# Editing a minibinder against D,D-heptose 1,7-bisphosphate phosphatase

The target is D,D-heptose 1,7-bisphosphate phosphatase from Lentisphaerota.

Target sequence: MKKAFFLDRDGVINMDVDYLHKPEDVVLCPGVGKAVRKINEAGYLAVVVSNQSGIARGMYTLREVKAVERKIRELLEPENARLDAFYYCPHYKDGSVPEFAVECACRKPKPGLLLNAIRDLGIDPSASFLIGDQLSDLRAGEEAGCKAVVMVTTGQGFRNLEKARAENRIVKSSLPEAVEYLLAL

Starting binder sequence: MKRLAIQIYIMKDGSKLLQVFDLDTEKVKRYFVSKNGKKKRLTKKEFLKILKENEAEPGYELIQ

Computed backbone of the complex, before any changes:
């Protein structure tokens, strides 16, 4: 079976720009290319798992989410860093787009995105990790059976520090530091 | 008493970008700090542009 790093997108890979949907607005968080390359070189799949409620809210479309995905891959390519798969939840039960305004199993903190990746890619979750910038990310990783979960302070993470400390969560300052910590377990 | 969380990015020339989050009001203020310590308020767009154009080391700081 394979092992993976499950990565949130916004605030972990790219800087959090509210309802990011334009490729020209993509800014990678500092050190992400080196961190993802280290994941690749250590023999882990790098799998993005992202809530994209902007789709259900009518702010952008799945096509625009895919355009952002392509831009992220383009920015990582010169650093010889590979993201192996992307999983998105387009749902939000109080959204304005009827097709996506539903209760689902995939919106984090529910584990559905991770479980889909585990099934599709043959991943052993007990040999795998999750890195996110919100507590809902960490809870999804735990529910999916990840070996460990880490919060980073990039993006929304520095805003969640008090709550993370109250739950005794492991917090690192960046994706590179989180990857280094998890690989040393 | 102000409760702040500060995210710092340090650029190669010693200048810094700051995001300052007020934990009580939930407002974010963004700044450029020159290597000489001079501080300039930035819009979100200006902050991201500088970050995009530079290599930086990530960091953070909580101030209460």
């Amino acid at each position: 079976m394979k092992k993976a790093f499950f990565l949130d997108r916004d605030g972990v890979i790219n800087m959090d720009v509210d309802y990011l949907h334009k490729p020209e607005d993509v800014v990678l968080c500092p050190g992400v290319g080196k961190a993802v390359r280290k994941i690749n070189e250590a023999g882990y799949l790098a799998v993005v798992v992202s809530n994209q409620s902007g789709i259900a809210r009518g702010m952008y479309t799945l096509r625009e989410v895919k355009a952002v995905e392509r831009k992220i891959r383009e920015l990582l390519e010169p650093e010889n860093a590979r993201l192996d798969a992307f999983y998105y939840c387009p749902h939000y039960k109080d959204g304005s787009v009827p097709e996506f305004a539903v209760e689902c199993a995939c919106r984090k903190p529910k584990p559905g995105l991770l479980l889909n990746a585990i099934r599709d890619l043959g991943i052993d979750p007990s040999a795998s990790f999750l890195i996110g910038d919100q507590l809902s990310d960490l809870r999804a990783g735990e529910e999916a059976g990840c070996k460990a979960v880490v919060m980073v302070t990039t993006g929304q993470g520095f805003r969640n520090l008090e709550k993370a400390r109250a739950e005794n969560r492991i917090v690192k300052s960046s994706l590179p530091e989180a990857v280094e910590y998890l690989l040393a377990l | 008493m102000k409760r702040l969380a500060i995210q710092i990015y340090i650029m190669k020339d010693g200048s810094k970008l700051l995001q300052v989050f007020d934990l009580d009001t939930e407002k974010v203020k963004r700044y450029f700090v020159s290597k000489n310590g001079k501080k300039k308020r930035l819009t979100k767009k200006e902050f991201l542009k500088i970050l995009k154009e530079n290599e930086a080391e990530p960091g953070y700081e909580l101030i209460q």

All structures and outcomes are computed rather than measured, with binding changes reflecting how a prediction model rates each variant's interface.

## Round 1: Arg3 to Tyr

Changing binder Arg3 to Tyr leaves predicted affinity about the same. This loop arginine forms a salt bridge with target Glu162, whereas tyrosine finds no lasting partner. The bridge seems dispensable, although contacts also shift elsewhere and may compensate. The starting design remains the running best.

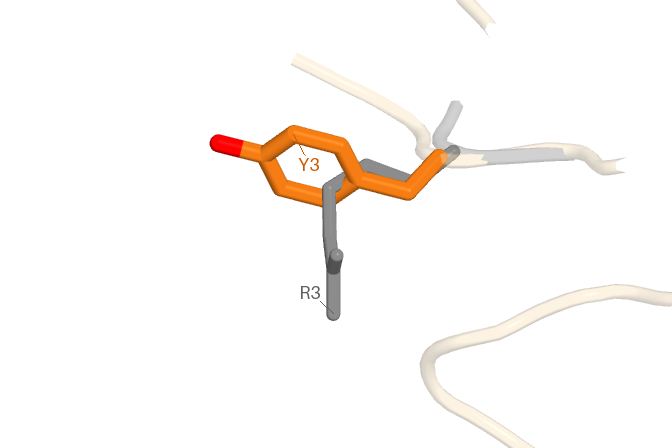
Arg3 to Tyr, with the old binder laid onto the new pose, the old side chain gray and the new one orange; target residues, otherwise blue, are too distant to appear. Throughout, dashed lines are the polar contacts of just the one model drawn; only those that persist from model to model count as bonds in the text.

## Round 2: Gln19 to Phe and Leu48 to Lys

With binder Gln19 changed to Phe and Leu48 to Lys, the modelled interface deteriorates sharply, and both edits are dropped. Gln19, in strand 2, only grazes the target, while the helix residue Leu48 rests against target Met15, Val17 and Val27. A charge on that hydrophobic patch is plausibly costly, but the variant cannot be placed reliably, and either edit could be responsible.

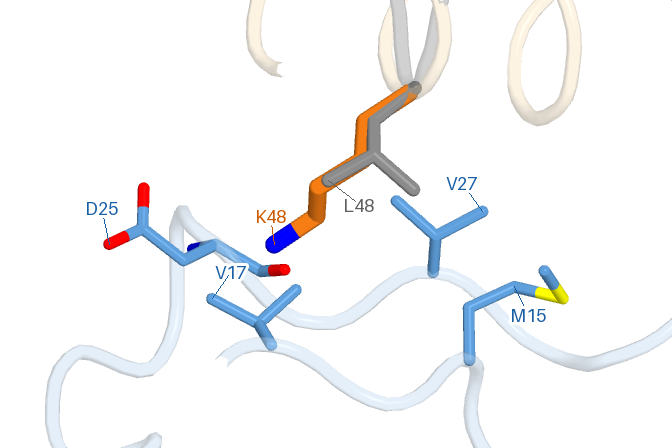
Leu48 to Lys, laid onto the earlier pose beside target Met15, Val17, Asp25 and Val27.

## Round 3: Gln7 to Asn

Predicted affinity increases when binder Gln7, in strand 1, is shortened to Asn. The amide keeps its hydrogen bond to target Thr153 but leaves target Phe158, and binder Tyr9 loses contact with target Met15. These contacts do not explain the gain. Asn7 enters the running best.

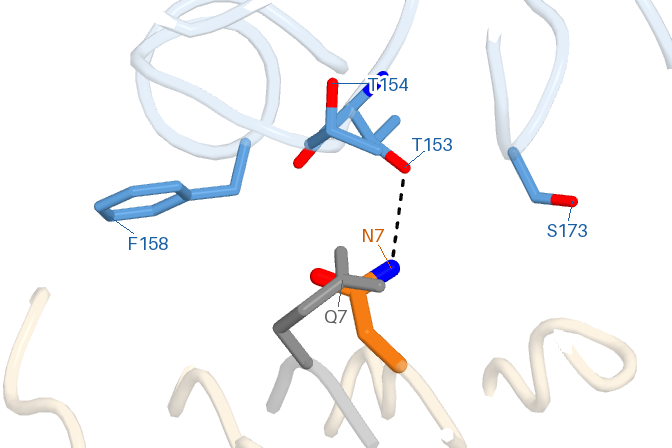
Gln7 to Asn among target Thr153, Thr154, Phe158 and Ser173.

## Round 4: Pro58 to Ala and Tyr60 to Phe

Two edits in the binder's strand 5, Pro58 to Ala and Tyr60 to Phe, greatly improve the modelled interface. Alanine gives up most of proline's packing against target Pro30 and Ser174. Tyr60 has no consistent contact in the running best, whereas Phe60 settles against target Thr153, Leu161 and Ser173, as tyrosine does in the starting design.

Losing the hydroxyl may help the ring sit on this partly nonpolar surface, and losing proline may relax the strand. The two contributions cannot be separated, and both edits are carried forward.

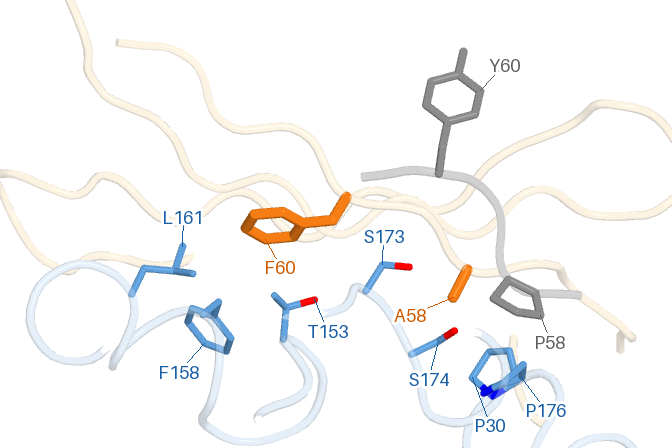
Pro58 to Ala and Tyr60 to Phe, with target residues including Pro30, Thr153, Leu161 and Ser173.

## Round 5: Leu48 to Phe

Editing binder Leu48 to Phe decreases predicted affinity. Leucine now leans on target Met15, and the ring reaches target Val17 as well, but binder Lys44 loses its hydrogen bond to the backbone of target Asp16. The extra bulk may displace the helix, and Leu48 stays.

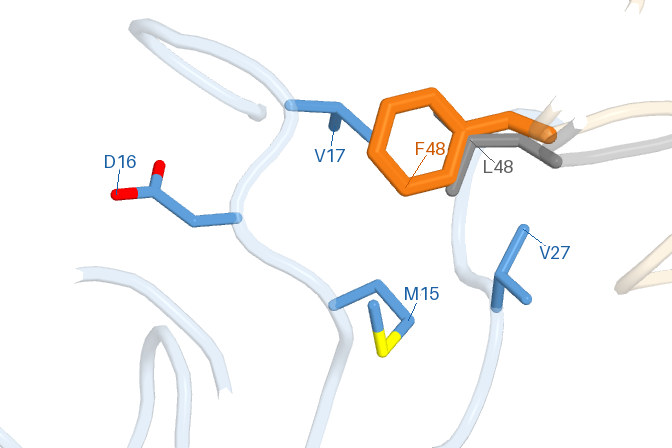
Leu48 to Phe beside target Met15, Asp16, Val17 and Val27.

## Round 6: Ala5 to Gly and Ala58 to Met

A large decrease in predicted affinity follows the binder edits Ala5 to Gly and Ala58 to Met. Position 5 hardly meets the target in either form, while methionine turns a glancing contact into packing against target Pro30, Thr154, Ser173 and Ser174. Glycine may loosen strand 1, or methionine may crowd its site. Neither is kept.

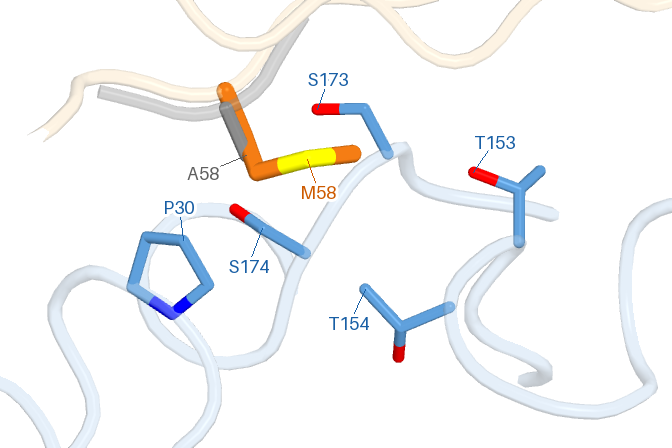
Ala58 to Met among target Pro30, Thr153, Thr154, Ser173 and Ser174.

## Round 7: Val28 to Ile and Lys44 to Gln

The modelled interface is essentially unchanged by editing binder Val28 to Ile and Lys44 to Gln. In strand 3, isoleucine retains valine's contact with target Phe158 and adds target Arg159. Glutamine forfeits lysine's hydrogen bond to the backbone of target Asp16. The effects may cancel or both be small, and the running best stands.

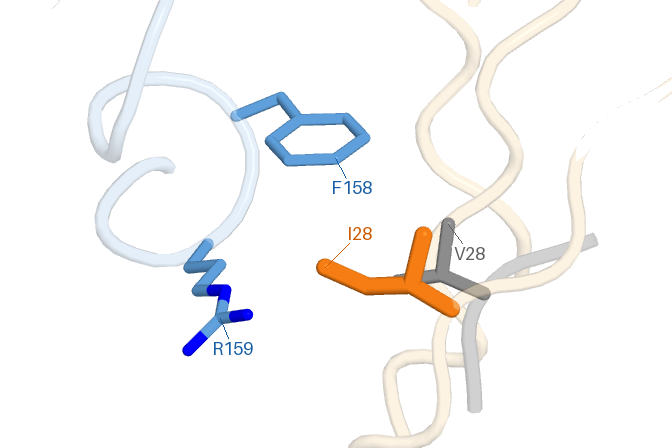
Val28 to Ile next to target Phe158 and Arg159.

## Round 8: Phe60 to Ile

When binder Phe60 is changed to Ile, the modelled interface deteriorates. Isoleucine touches target Thr153 and Phe158 but loses target Leu161 and Ser173, and binder Asn7 no longer hydrogen-bonds to target Thr153. A flat ring apparently spans this surface better than a branched chain, so Phe60 is retained.

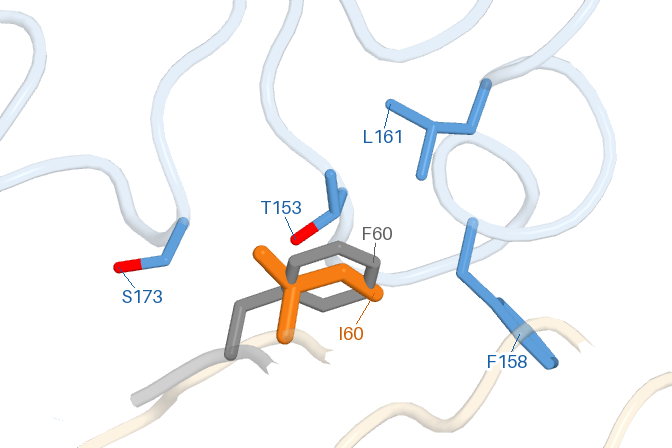
Phe60 to Ile with target Thr153, Phe158, Leu161 and Ser173.

## Round 9: Lys44 to Tyr and Gly59 to Lys

Together, the binder edits Lys44 to Tyr and Gly59 to Lys increase predicted affinity, and both join the running best. Tyrosine preserves the hydrogen bond to the backbone of target Asp16, and position 59 still only brushes target Ser173.

The new contacts appear at binder Ala58, which packs against target Pro30 as binder Ala56 lets go, and forms a backbone hydrogen bond to target Ser173. Replacing the flexible glycine may steady strand 5, though neither edit is tested alone.

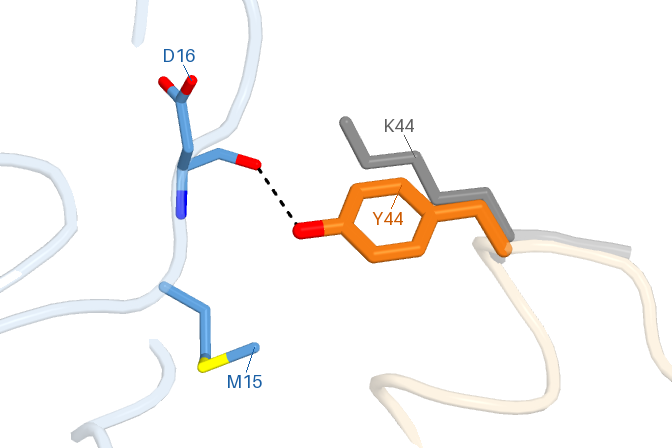
Lys44 to Tyr beside target Met15 and Asp16.

## Round 10: Phe21 to His and Leu51 to Ile

Predicted affinity decreases on changing binder Phe21 to His and Leu51 to Ile, so the pair is discarded. Both positions keep their target partners: Phe158 and Arg159 for position 21 in strand 2, and Met15, Val27 and Pro30 for position 51 in the helix. Binder Ala58, however, slips off target Pro30. The more polar ring or the altered branching may fit the same neighbours less well.

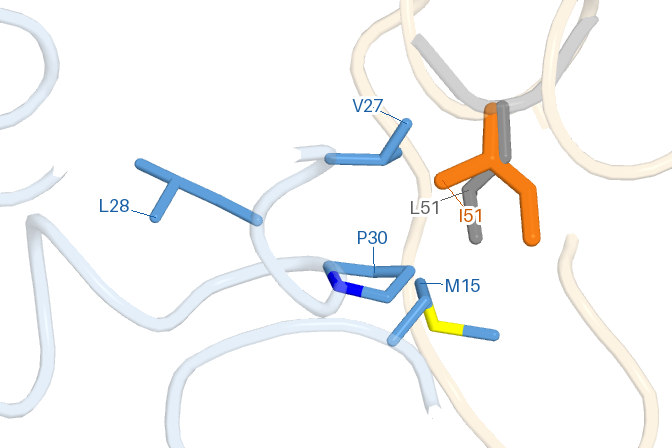
Leu51 to Ile with target Met15, Val27, Leu28 and Pro30.

## Round 11: Asn7 to Gln

Reverting binder Asn7 to Gln makes little difference to predicted affinity. Asparagine concentrates its contacts on target Thr153, while glutamine hydrogen-bonds to the target backbone at Thr153 and Gly155 and lies against target Phe158. Either amide serves in this background, suggesting that the advantage in round 3 depends on context. Asn7 remains.

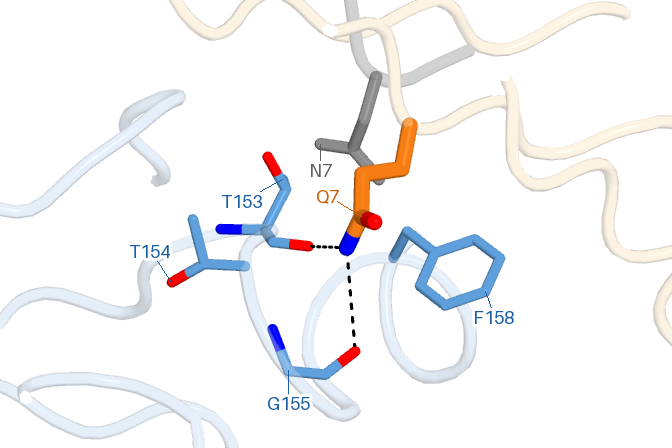
Asn7 to Gln near target Thr153, Thr154, Gly155 and Phe158.

## Round 12: Ala56 to His and Lys59 to His

The modelled interface deteriorates with the binder edits Ala56 to His and Lys59 to His. Loop position 56 moves from skimming target Pro30 to packing against it, while position 59 stays peripheral. Binder Tyr9, Leu51 and Lys52 lose contacts with target Pro30, Val27 and Glu24, respectively, so the new contact may come at the expense of established ones. Neither histidine is adopted.

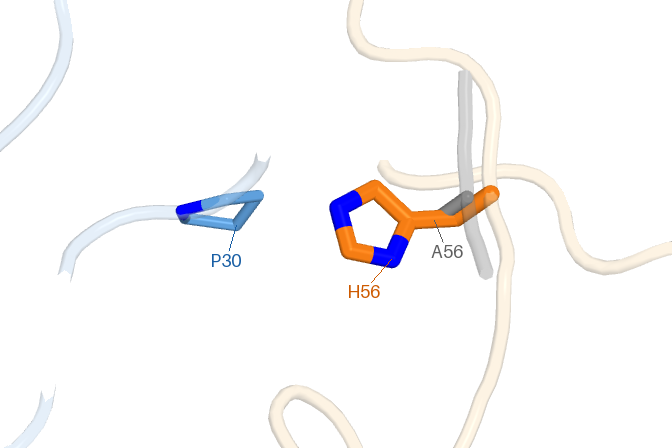
Ala56 to His by target Pro30, with the old binder laid onto the new pose.

## Round 13: Leu48 to Tyr

Changing binder Leu48 to Tyr decreases predicted affinity steeply, and leucine is kept. Like phenylalanine, tyrosine touches target Val17 in addition to Met15, but here binder Leu51 loses target Val27 and Pro30, and binder Ala58 also leaves that proline. Both aromatic results suggest that a large ring disturbs the seating of the helix.

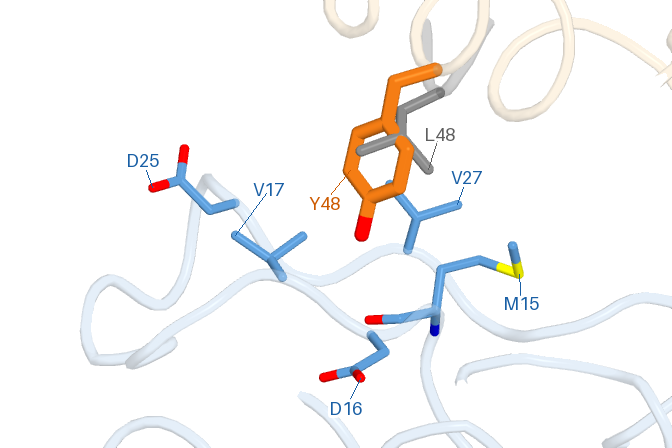
Leu48 to Tyr among target Met15, Asp16, Val17, Asp25 and Val27.

## Round 14: Leu51 to Gln and Ala56 to Glu

After the binder edits Leu51 to Gln and Ala56 to Glu, the modelled interface deteriorates severely, and neither is retained. Leu51 covers target Met15, Val27 and Pro30, with Ala56 at the edge of that patch. Polar groups would probably shed water there with little in return, but no dependable pose is available to support this reading.

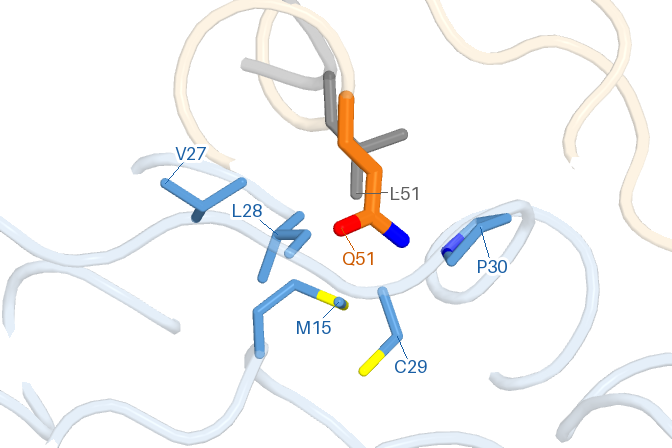
Leu51 to Gln, laid onto the earlier pose beside target Met15, Val27, Leu28, Cys29 and Pro30.

## Round 15: Leu51 to Arg and Ala58 to His

Combining Leu51 to Arg with Ala58 to His in the binder decreases predicted affinity. Arginine keeps leucine's partners, presumably through its aliphatic stem, and hydrogen-bonds to the backbone of target Leu28. Histidine contacts target Pro30, Thr154 and Ser173 but lacks alanine's backbone hydrogen bond, and binder Asn7 loses a hydrogen bond to target Thr153. Either buried charge or crowding could outweigh the gains. The running best is unchanged.

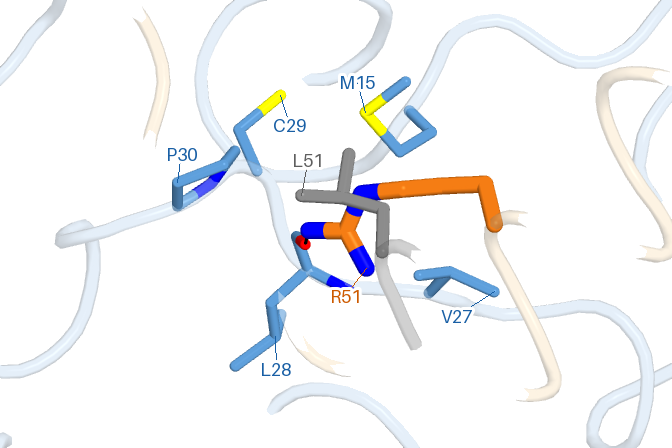
Leu51 to Arg with target Met15, Val27, Leu28, Cys29 and Pro30.

## Round 16: Leu51 to Met

The single binder edit Leu51 to Met makes the modelled interface deteriorate and is set aside. Methionine meets the same target residues, Met15, Val27 and Pro30, yet binder Ala58 loses its packing against that proline. Hydrophobicity alone seems insufficient here, and leucine's shape and lower flexibility may matter too.

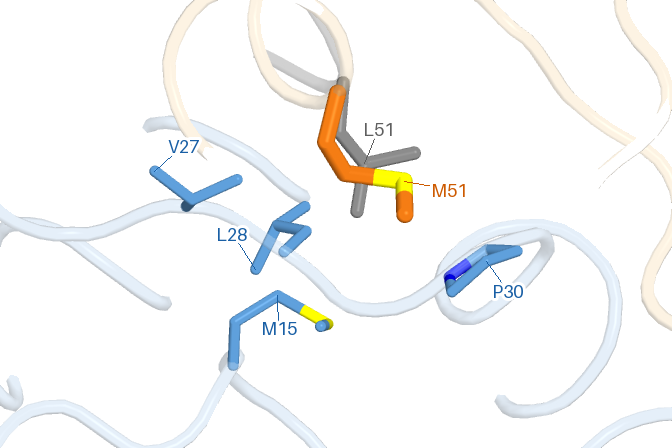
Leu51 to Met beside target Met15, Val27, Leu28 and Pro30.

## The final design

The overall best is the design from round 9, carrying Gln7 to Asn, Lys44 to Tyr, Pro58 to Ala, Gly59 to Lys and Tyr60 to Phe. Its interface is modelled with confidence, and its predicted affinity is far above that of the start.

Final binder sequence: MKRLAINIYIMKDGSKLLQVFDLDTEKVKRYFVSKNGKKKRLTYKEFLKILKENEAEAKFELIQ

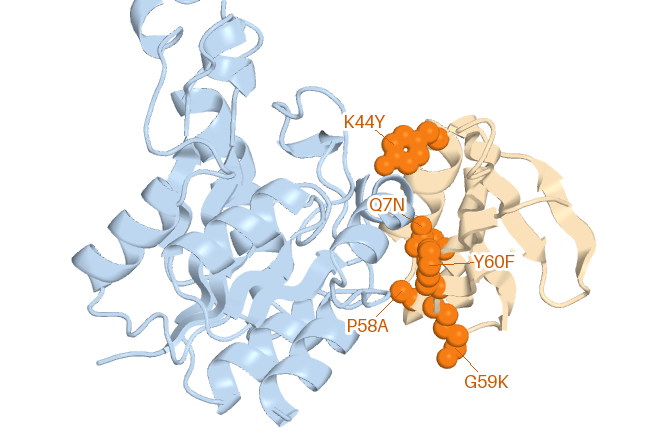
The whole final complex, with the target pale blue, the binder pale orange and the side chains that differ from the start as orange spheres.

## What this target wants from a binder

The predictions favor closely fitted nonpolar side chains on two target surfaces. The first, formed by Met15, Val27 and Pro30, takes binder Leu48 and Leu51. Nearby, binder Tyr44 and Lys52 hydrogen-bond to the target backbone at Asp16 and Glu24.

On the second, target Thr153, Leu161 and Ser173 favor an aromatic ring at binder position 60, with phenylalanine in the best design, while binder Gln19, Phe21 and Val28 cover target Phe158. An amide at binder position 7 supplies hydrogen bonding to target Thr153. The small binder Ala58 links the two surfaces, with its backbone bond to target Ser173 appearing once Tyr44 and Lys59 are present.

The predictions disfavor aromatic rings at binder position 48, methionine at 51 and isoleucine at 60. Paired edits also argue, less certainly, against polar or charged residues at 48 and 51 and bulky ones at 56 and 58. Added contacts often accompany a poorer modelled interface, so preserving the fit across both surfaces is expected to matter more than touching additional residues.